Mutating a minibinder against an AAA domain-containing protein

The target is an AAA domain-containing protein from Micromonosporaceae, possibly just one domain of it.

Target sequence: MLVLLVTGVPAAGKSTVAHKLSDWGHTSISLDDDNSTCSWPYFDGPQDTQPGRQDNSSSPPPLRRTWNPYRLEEIISTARHDGVQTLWLCGQATNAPELKDRFDACLLLEIDQTTMRRRLTAIEQNGGVCRANDSLATAMASYQAFVATWRRLGAVPVDGTQDPDQVCQDLLMAAAFAALGRHR

Starting binder, 63 residues: MSESIKKVRLGSRDFYFDTETKKLYVDGSPDEDAVDAEEFLEQLKKDPYLAPVYEKLKRKLEE

The predicted pose of the binder on its target:
Amino acid sequence: MLVLLVTGVPAAGKSTVAHKLSDWGHTSISLDDDNSTCSWPYFDGPQDTQPGRQDNSSSPPPLRRTWNPYRLEEIISTARHDGVQTLWLCGQATNAPELKDRFDACLLLEIDQTTMRRRLTAIEQNGGVCRANDSLATAMASYQAFVATWRRLGAVPVDGTQDPDQVCQDLLMAAAFAALGRHR
Amino acid sequence: MSESIKKVRLGSRDFYFDTETKKLYVDGSPDEDAVDAEEFLEQLKKDPYLAPVYEKLKRKLEE
């Protein structure tokens, strides 16, 4: 069984990709939607950064999403026993880099400044809570740091600015390529 | 000279086919990431959503 992580910043299109892969008949799970796997505001980082008492409104809670490693292993084991050939796991978590060896490959959805601006604006117009009141420059700096981390870990970049059908096609091609490179 | 290497664009990605070794590379990774082109075709064939990609690569490999 091939286990693939699709990761990216909130505006990168992870949820759209997860749903479209499932619509196409692939086993795709959004880890961001699984409360037993994804903890927010769960405080399980390597540095025990306590939120302020009373959650003062000076800043939103940090994006301290963590994955429960035991639940992640349970998801993978269940799919393996079910005979799944390729398991797609879509999500973002602070501890995901520490769990990189649980995945056969990591795919990184990349976007640009124009796409980020457009998608963050759409989230606000639909009543979504995001940090779009921060400058676009702050959002791009956070994005660039995230990308640098995952590229250094060997993540395969995928152009997330494309139409969702093309993004998913690129992901499926990357999976096909990874399946052939997976000899012990 | 890259006379044995053919470039083919599949979707938004560039692949390089070495006609002597029958291996495919992705852009910027010619070494350990090379895979057998016929095996890659068989993987693409398994997914109907990759049918246009399969046909394009198959045609390119036959030239």

The target's site includes helical residues W24, Q169, D170, L172, M173, A174, A176, F177, L180 and G181, strand residues V156 to D159, and loop residues H26, Q162 and R184. All structures and effects here are computed, and none has been confirmed by experiment. Mutations are always in the binder, and each variant is built on and compared with the running best, initially the starting binder.

Is the combination V26->F, D33->V and D47->L a predicted upgrade?

Result: Yes, an upgrade, and it becomes the running best. On the binder's third strand, F26 keeps valine's contact with target F177 and also reaches V156. In the loops, V33 rests against F177, which aspartate only grazed, and L47 trades a hydrogen bond to target H26 for contact with L172. Binder R13 also gains a hydrogen bond to the target's P157 backbone. Covering more nonpolar surface probably helps, though no single mutation can be credited.

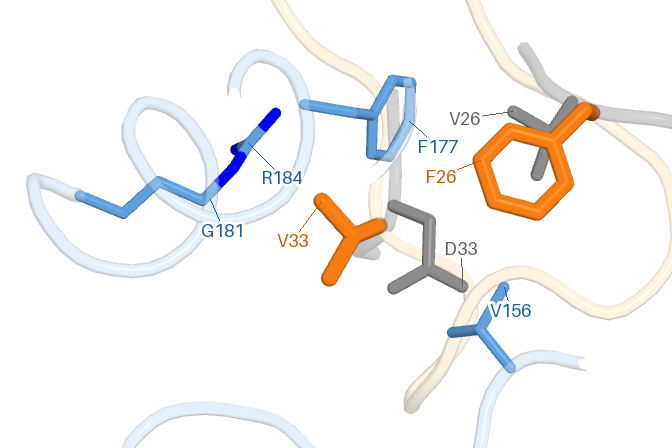
D33->V and V26->F near target V156, F177, G181 and R184, with old side chains gray, new ones orange and target residues blue. Each close-up shows one of several predicted models, with close polar atoms joined by dashes; the discussion ignores those that don't recur across predictions.

Which label fits the predicted effect of L10->P, S29->A and L47->I: beneficial, detrimental or neutral?

Result: Strongly detrimental. Binder position 10 loses its faint contact with target M173, while A29 still skims F177 and I47 still meets L172. The backbone hydrogen bond from binder S12 to target D170 disappears. Proline lacks a backbone NH and may distort the first strand and the loop that follows.

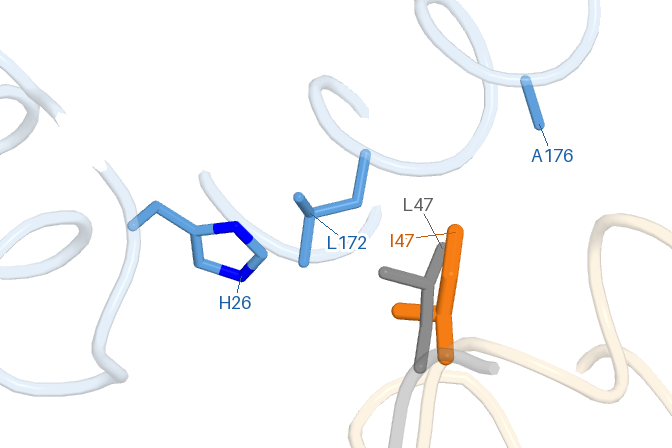
L47->I beside target H26, L172 and A176.

Is the variant with L10->V, L24->F and P30->G expected to keep, gain or lose binding?

Result: Likely to lose a great deal. V10 sits closer against target M173, and F24, on the third strand, remains marginal to F177. G30 gives up proline's contact with target V156. A looser loop or a crowded position 24 might be responsible, but with several contacts gained elsewhere, the cause is unclear.

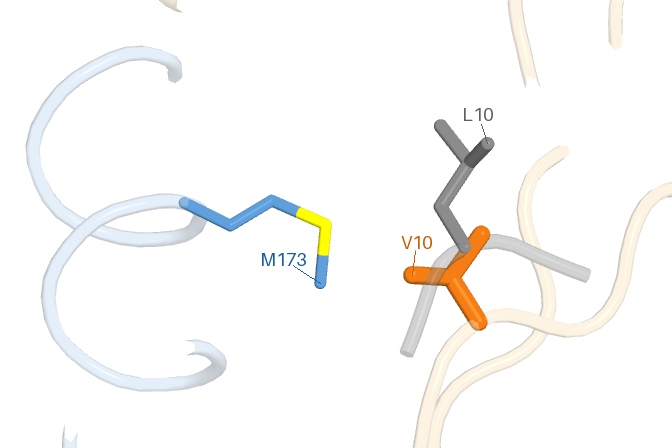
L10->V beside target M173.

How do G11->T and V53->I affect predicted affinity?

Result: Affinity decreases. Loop residue T11 hydrogen-bonds to target D170 and touches M173, both of which glycine only brushed. In the second helix, I53 adds target Q169 to valine's contact with M173. However, binder S12 loses its backbone bond to D170, and binder L50 loses M173. The added bulk may displace neighbors that were already well placed.

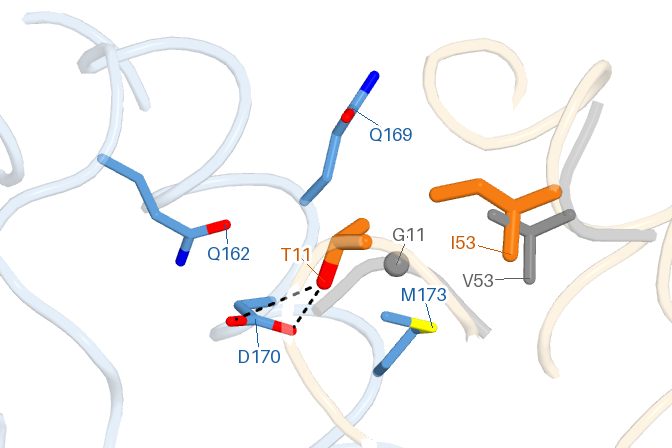
G11->T and V53->I near target Q162, Q169, D170 and M173.

Is Y49->F an upgrade in the predictions?

Result: No, a large downgrade. In the binder's second helix, the ring still lies against target W24, but the residue's backbone hydrogen bond to Q169 is gone. Binder S12 also loses its backbone bond to D170, and P30 leaves target V156. Only a hydroxyl has been removed, which suggests that a polar tip matters here, although the contacts do not show how.

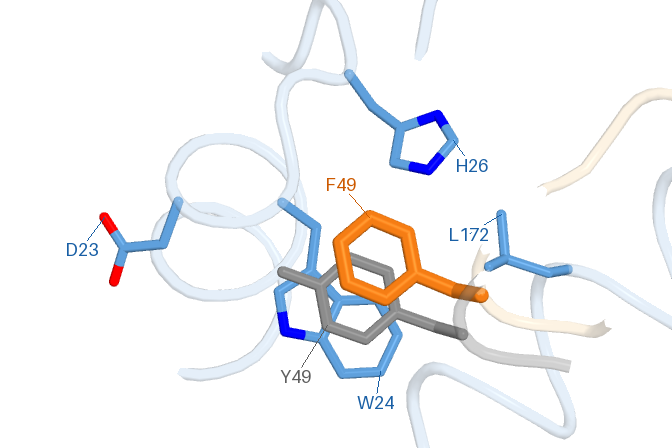
Y49->F beside target D23, W24, H26 and L172.

Is S12->F predicted to be beneficial, detrimental or neutral?

Result: Severely detrimental, with no reliable placement of the binder. From its loop, serine hydrogen-bonds to target Q162 and D170. Phenylalanine's side chain cannot make those bonds and is probably too large for this polar spot.

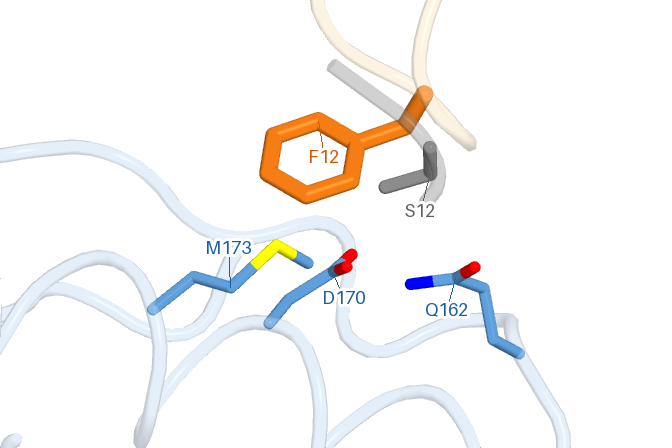
S12->F, overlaid on the running best's pose, near target Q162, D170 and M173.

Would V35->Y be expected to keep, gain or lose binding?

Result: Likely to lose much of it, and the binder's position becomes uncertain. This loop valine nestles against target F177 and L180, in a space that may well be too tight for tyrosine.

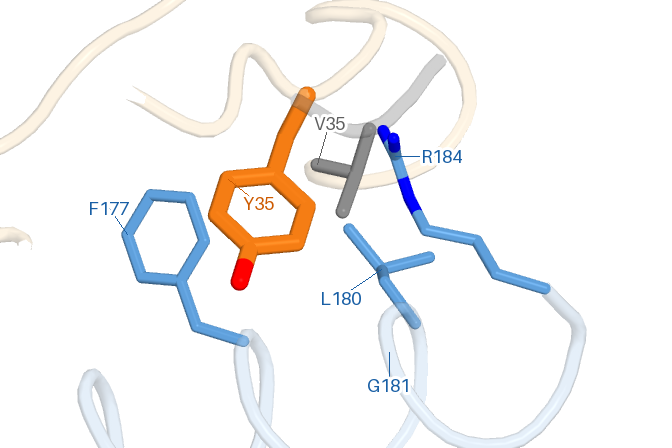
V35->Y beside target F177, L180, G181 and R184.

What do L10->I, G11->A and S12->P do to predicted affinity?

Result: Affinity decreases sharply. I10 and A11 lose the light contacts their predecessors had with the target. P12 still touches target Q162 and D170 but hydrogen-bonds to neither. Proline has no hydroxyl or backbone NH to donate, so the lost bonds are a plausible cause, though the mutations are not separated.

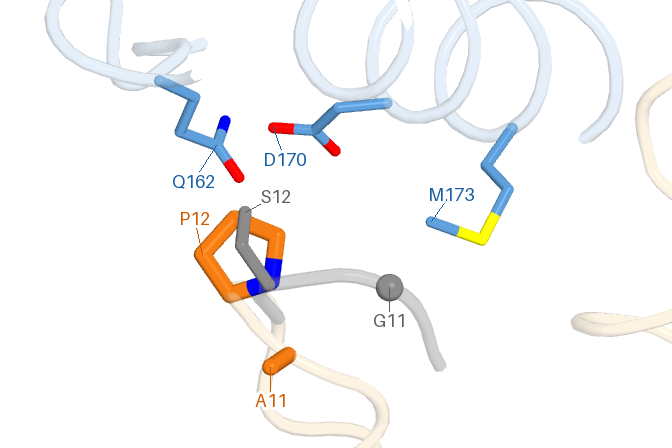
S12->P and G11->A near target Q162, D170 and M173.

Do F40->W and L47->V make a predicted upgrade?

Result: No, a major downgrade, without a dependable model of the complex. F40, in the binder's first helix, fits against target A176, F177 and L180, and L47 meets L172. Tryptophan may overfill the first spot, or valine may fall short at the second.

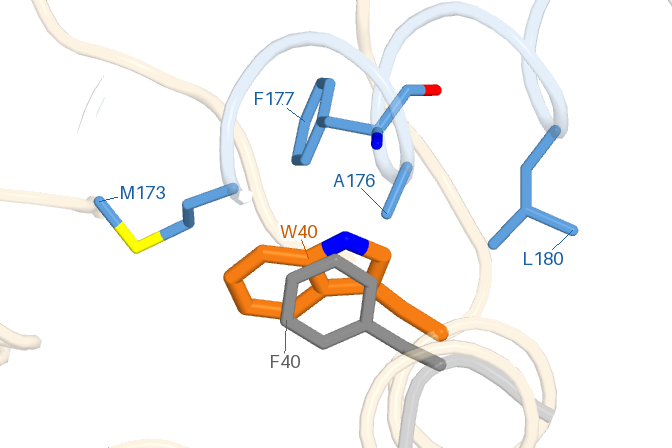
F40->W beside target M173, A176, F177 and L180.

Which label suits R13->F in the predictions: beneficial, detrimental or neutral?

Result: Beneficial, and it joins the running best. On the second strand, arginine hydrogen-bonded to the target's P157 backbone. Phenylalanine instead settles among target V156, V158, D170, M173 and A174, and binder L10 and F15 also close on M173. Filling this mostly nonpolar hollow between the target's strand and helix appears to be worth more than the hydrogen bond.

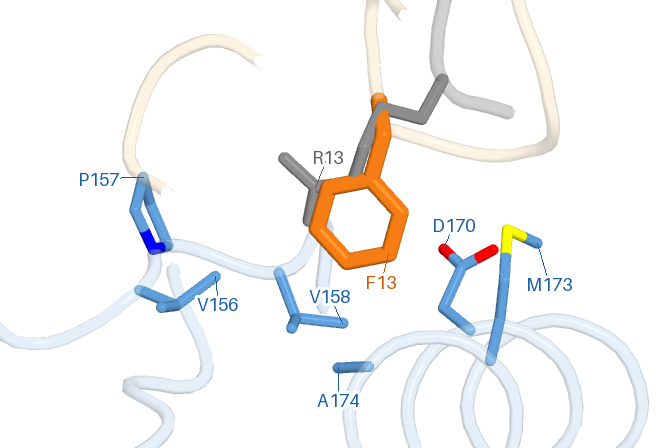
R13->F among target V156, P157, V158, D170, M173 and A174.

Should Y25->E, F40->W and Y49->H be expected to keep, gain or lose binding?

Result: Likely to lose heavily, and no trustworthy pose emerges. Binder Y25 only skirted target F177, whereas F40 lay firmly against A176, F177 and L180, and Y49 against W24. Both variants carrying W40 fare this way, which casts suspicion on tryptophan without isolating it.

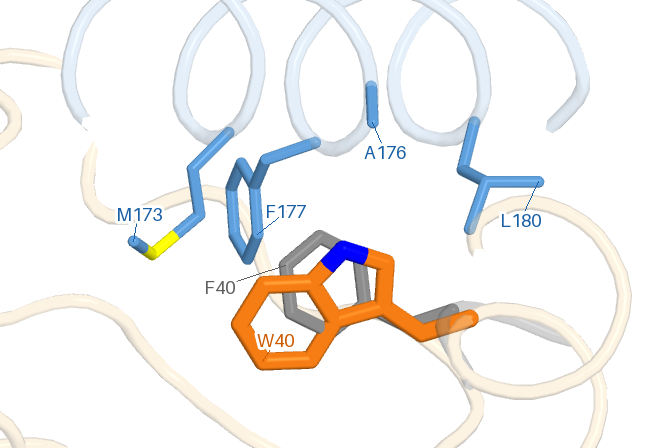
F40->W, overlaid on the running best's pose, near target M173, A176, F177 and L180.

What is the effect of L24->V and Y49->Q on predicted affinity?

Result: Affinity increases, and both mutations are carried forward. Binder V24, like leucine, hardly reaches target F177. Q49 keeps tyrosine's contact with target W24 and its backbone bond to Q169, and adds a hydrogen bond to the W24 backbone. Binder V53 regains Q169, while F15 leaves F177. The new bond fits a preference for a polar tip at position 49, although V24 may contribute too.

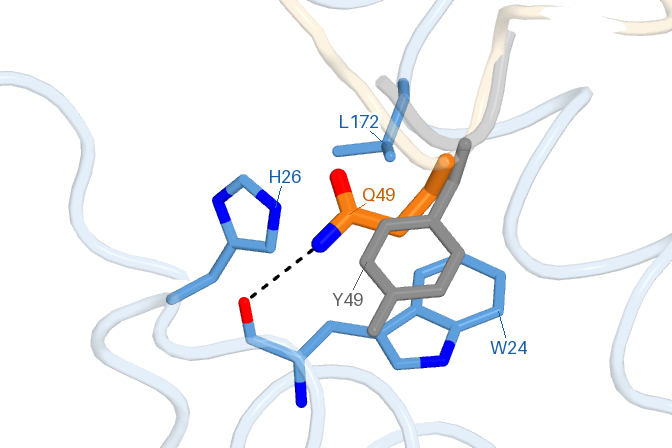
Y49->Q beside target W24, H26 and L172.

Is the set V33->H, A34->L and E39->F a predicted upgrade?

Result: No, a downgrade. H33 moves from target F177 to R184, and L34 loses the backbone hydrogen bond that alanine made with R184. In the first helix, F39 touches target L180 just as glutamate did. The loop seems to give up useful contacts for little return.

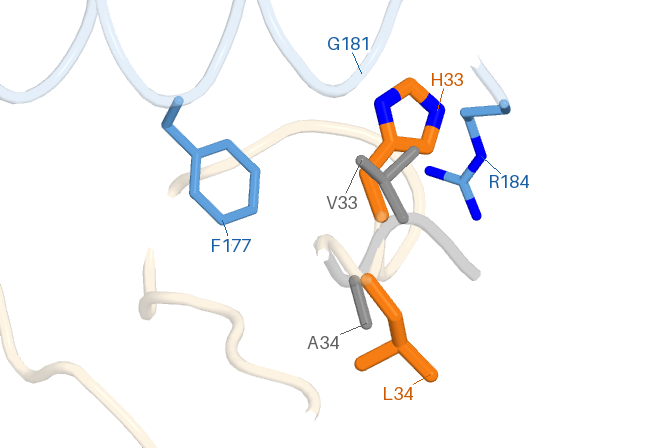
V33->H and A34->L near target F177, G181 and R184.

Are F13->H, F26->R and A34->S together predicted to be beneficial, detrimental or neutral?

Result: Detrimental. H13 hydrogen-bonds to the target's P157 backbone, as arginine once did, but gives up phenylalanine's contacts in the hollow. R26 still lies along target V156 and F177, though it brings a charge to nonpolar surface, and S34 loses the backbone bond to R184. Each change could carry part of the cost.

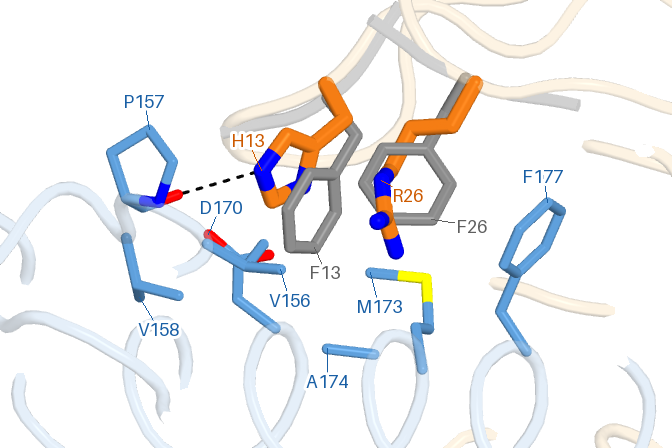
F13->H and F26->R near target V156, P157, V158, D170, M173, A174 and F177.

Is Y25->R expected to keep, gain or lose binding?

Result: Likely to keep it, and the running best stays. Either side chain at this third-strand position only grazes target F177. Binder F26 gains target A174 while F13 loses M173. Position 25 is probably too peripheral for the swap to matter much.

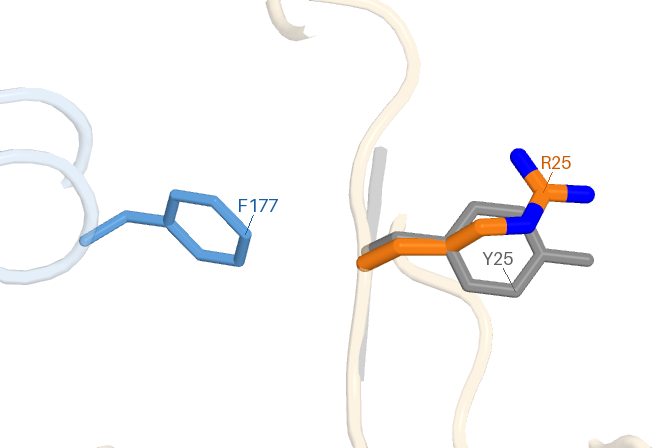
Y25->R beside target F177.

How does predicted affinity respond to F13->S and V35->W?

Result: Affinity decreases greatly, and the binder shifts on the target. S13 has no lasting contact in the hollow. W35 keeps target F177 but exchanges L180 for G181. Binder S12 loses target V158 and its bond to the D159 backbone, and F26 loses V156. Emptying the hollow while crowding position 35 plausibly moves the binder away from the target's strand.

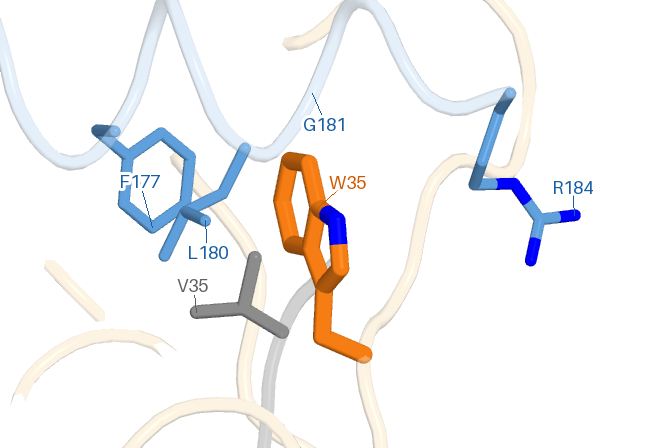
V35->W beside target F177, L180, G181 and R184.

Is Y25->R with S29->D a predicted upgrade?

Result: No, more of a sidegrade, and it is not kept. Binder R25 and loop residue D29 remain at the fringe of target F177, like the residues they replace. Binder P30 gains target G154, while F13 loses M173 and V33 loses F177. These edge positions seem to tolerate charge.

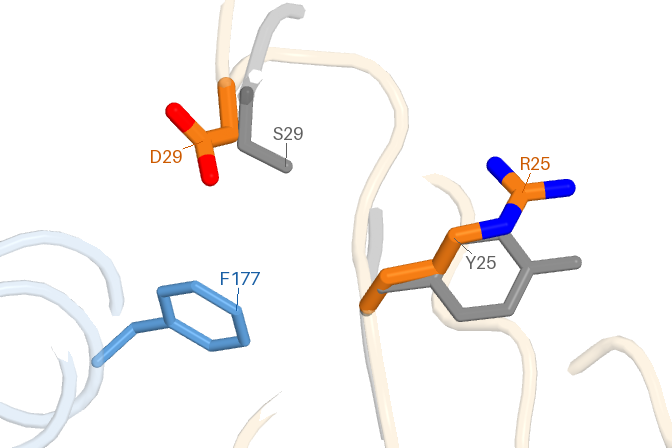
S29->D and Y25->R near target F177.

The best design overall carries R13->F, L24->V, V26->F, D33->V, D47->L and Y49->Q. It is predicted to bind far better than the start, with a confidently modelled interface.

Final binder: MSESIKKVRLGSFDFYFDTETKKVYFDGSPDEVAVDAEEFLEQLKKLPQLAPVYEKLKRKLEE

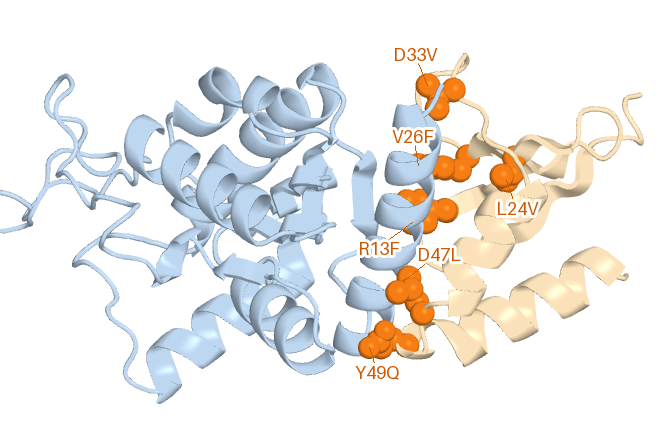
The final complex, with the target pale blue, the binder pale orange and side chains that differ from the start as orange spheres.

For this target, the predictions favor nonpolar side chains of the right size along the helix bearing M173, F177 and L180. In the binder, that means phenylalanine at 13 in the hollow by target V156 and A174, with F26, V33, V35 and F40 around target F177, and L50 and V53 against Q169 and M173. They also favor well-placed hydrogen bonds: a small serine at binder position 12 for target D159, Q162 and D170, glutamine at 49 for the W24 backbone, and alanine at 34, whose backbone meets R184.

The predictions disfavor phenylalanine at binder positions 12 and 49, and tyrosine at 35. With less certainty, since other mutations came along, they also disfavor tryptophan at 35 or 40, proline at 10 or 12, and histidine or serine at 13. Positions 25 and 29 accept the charged residues tried, with no predicted gain.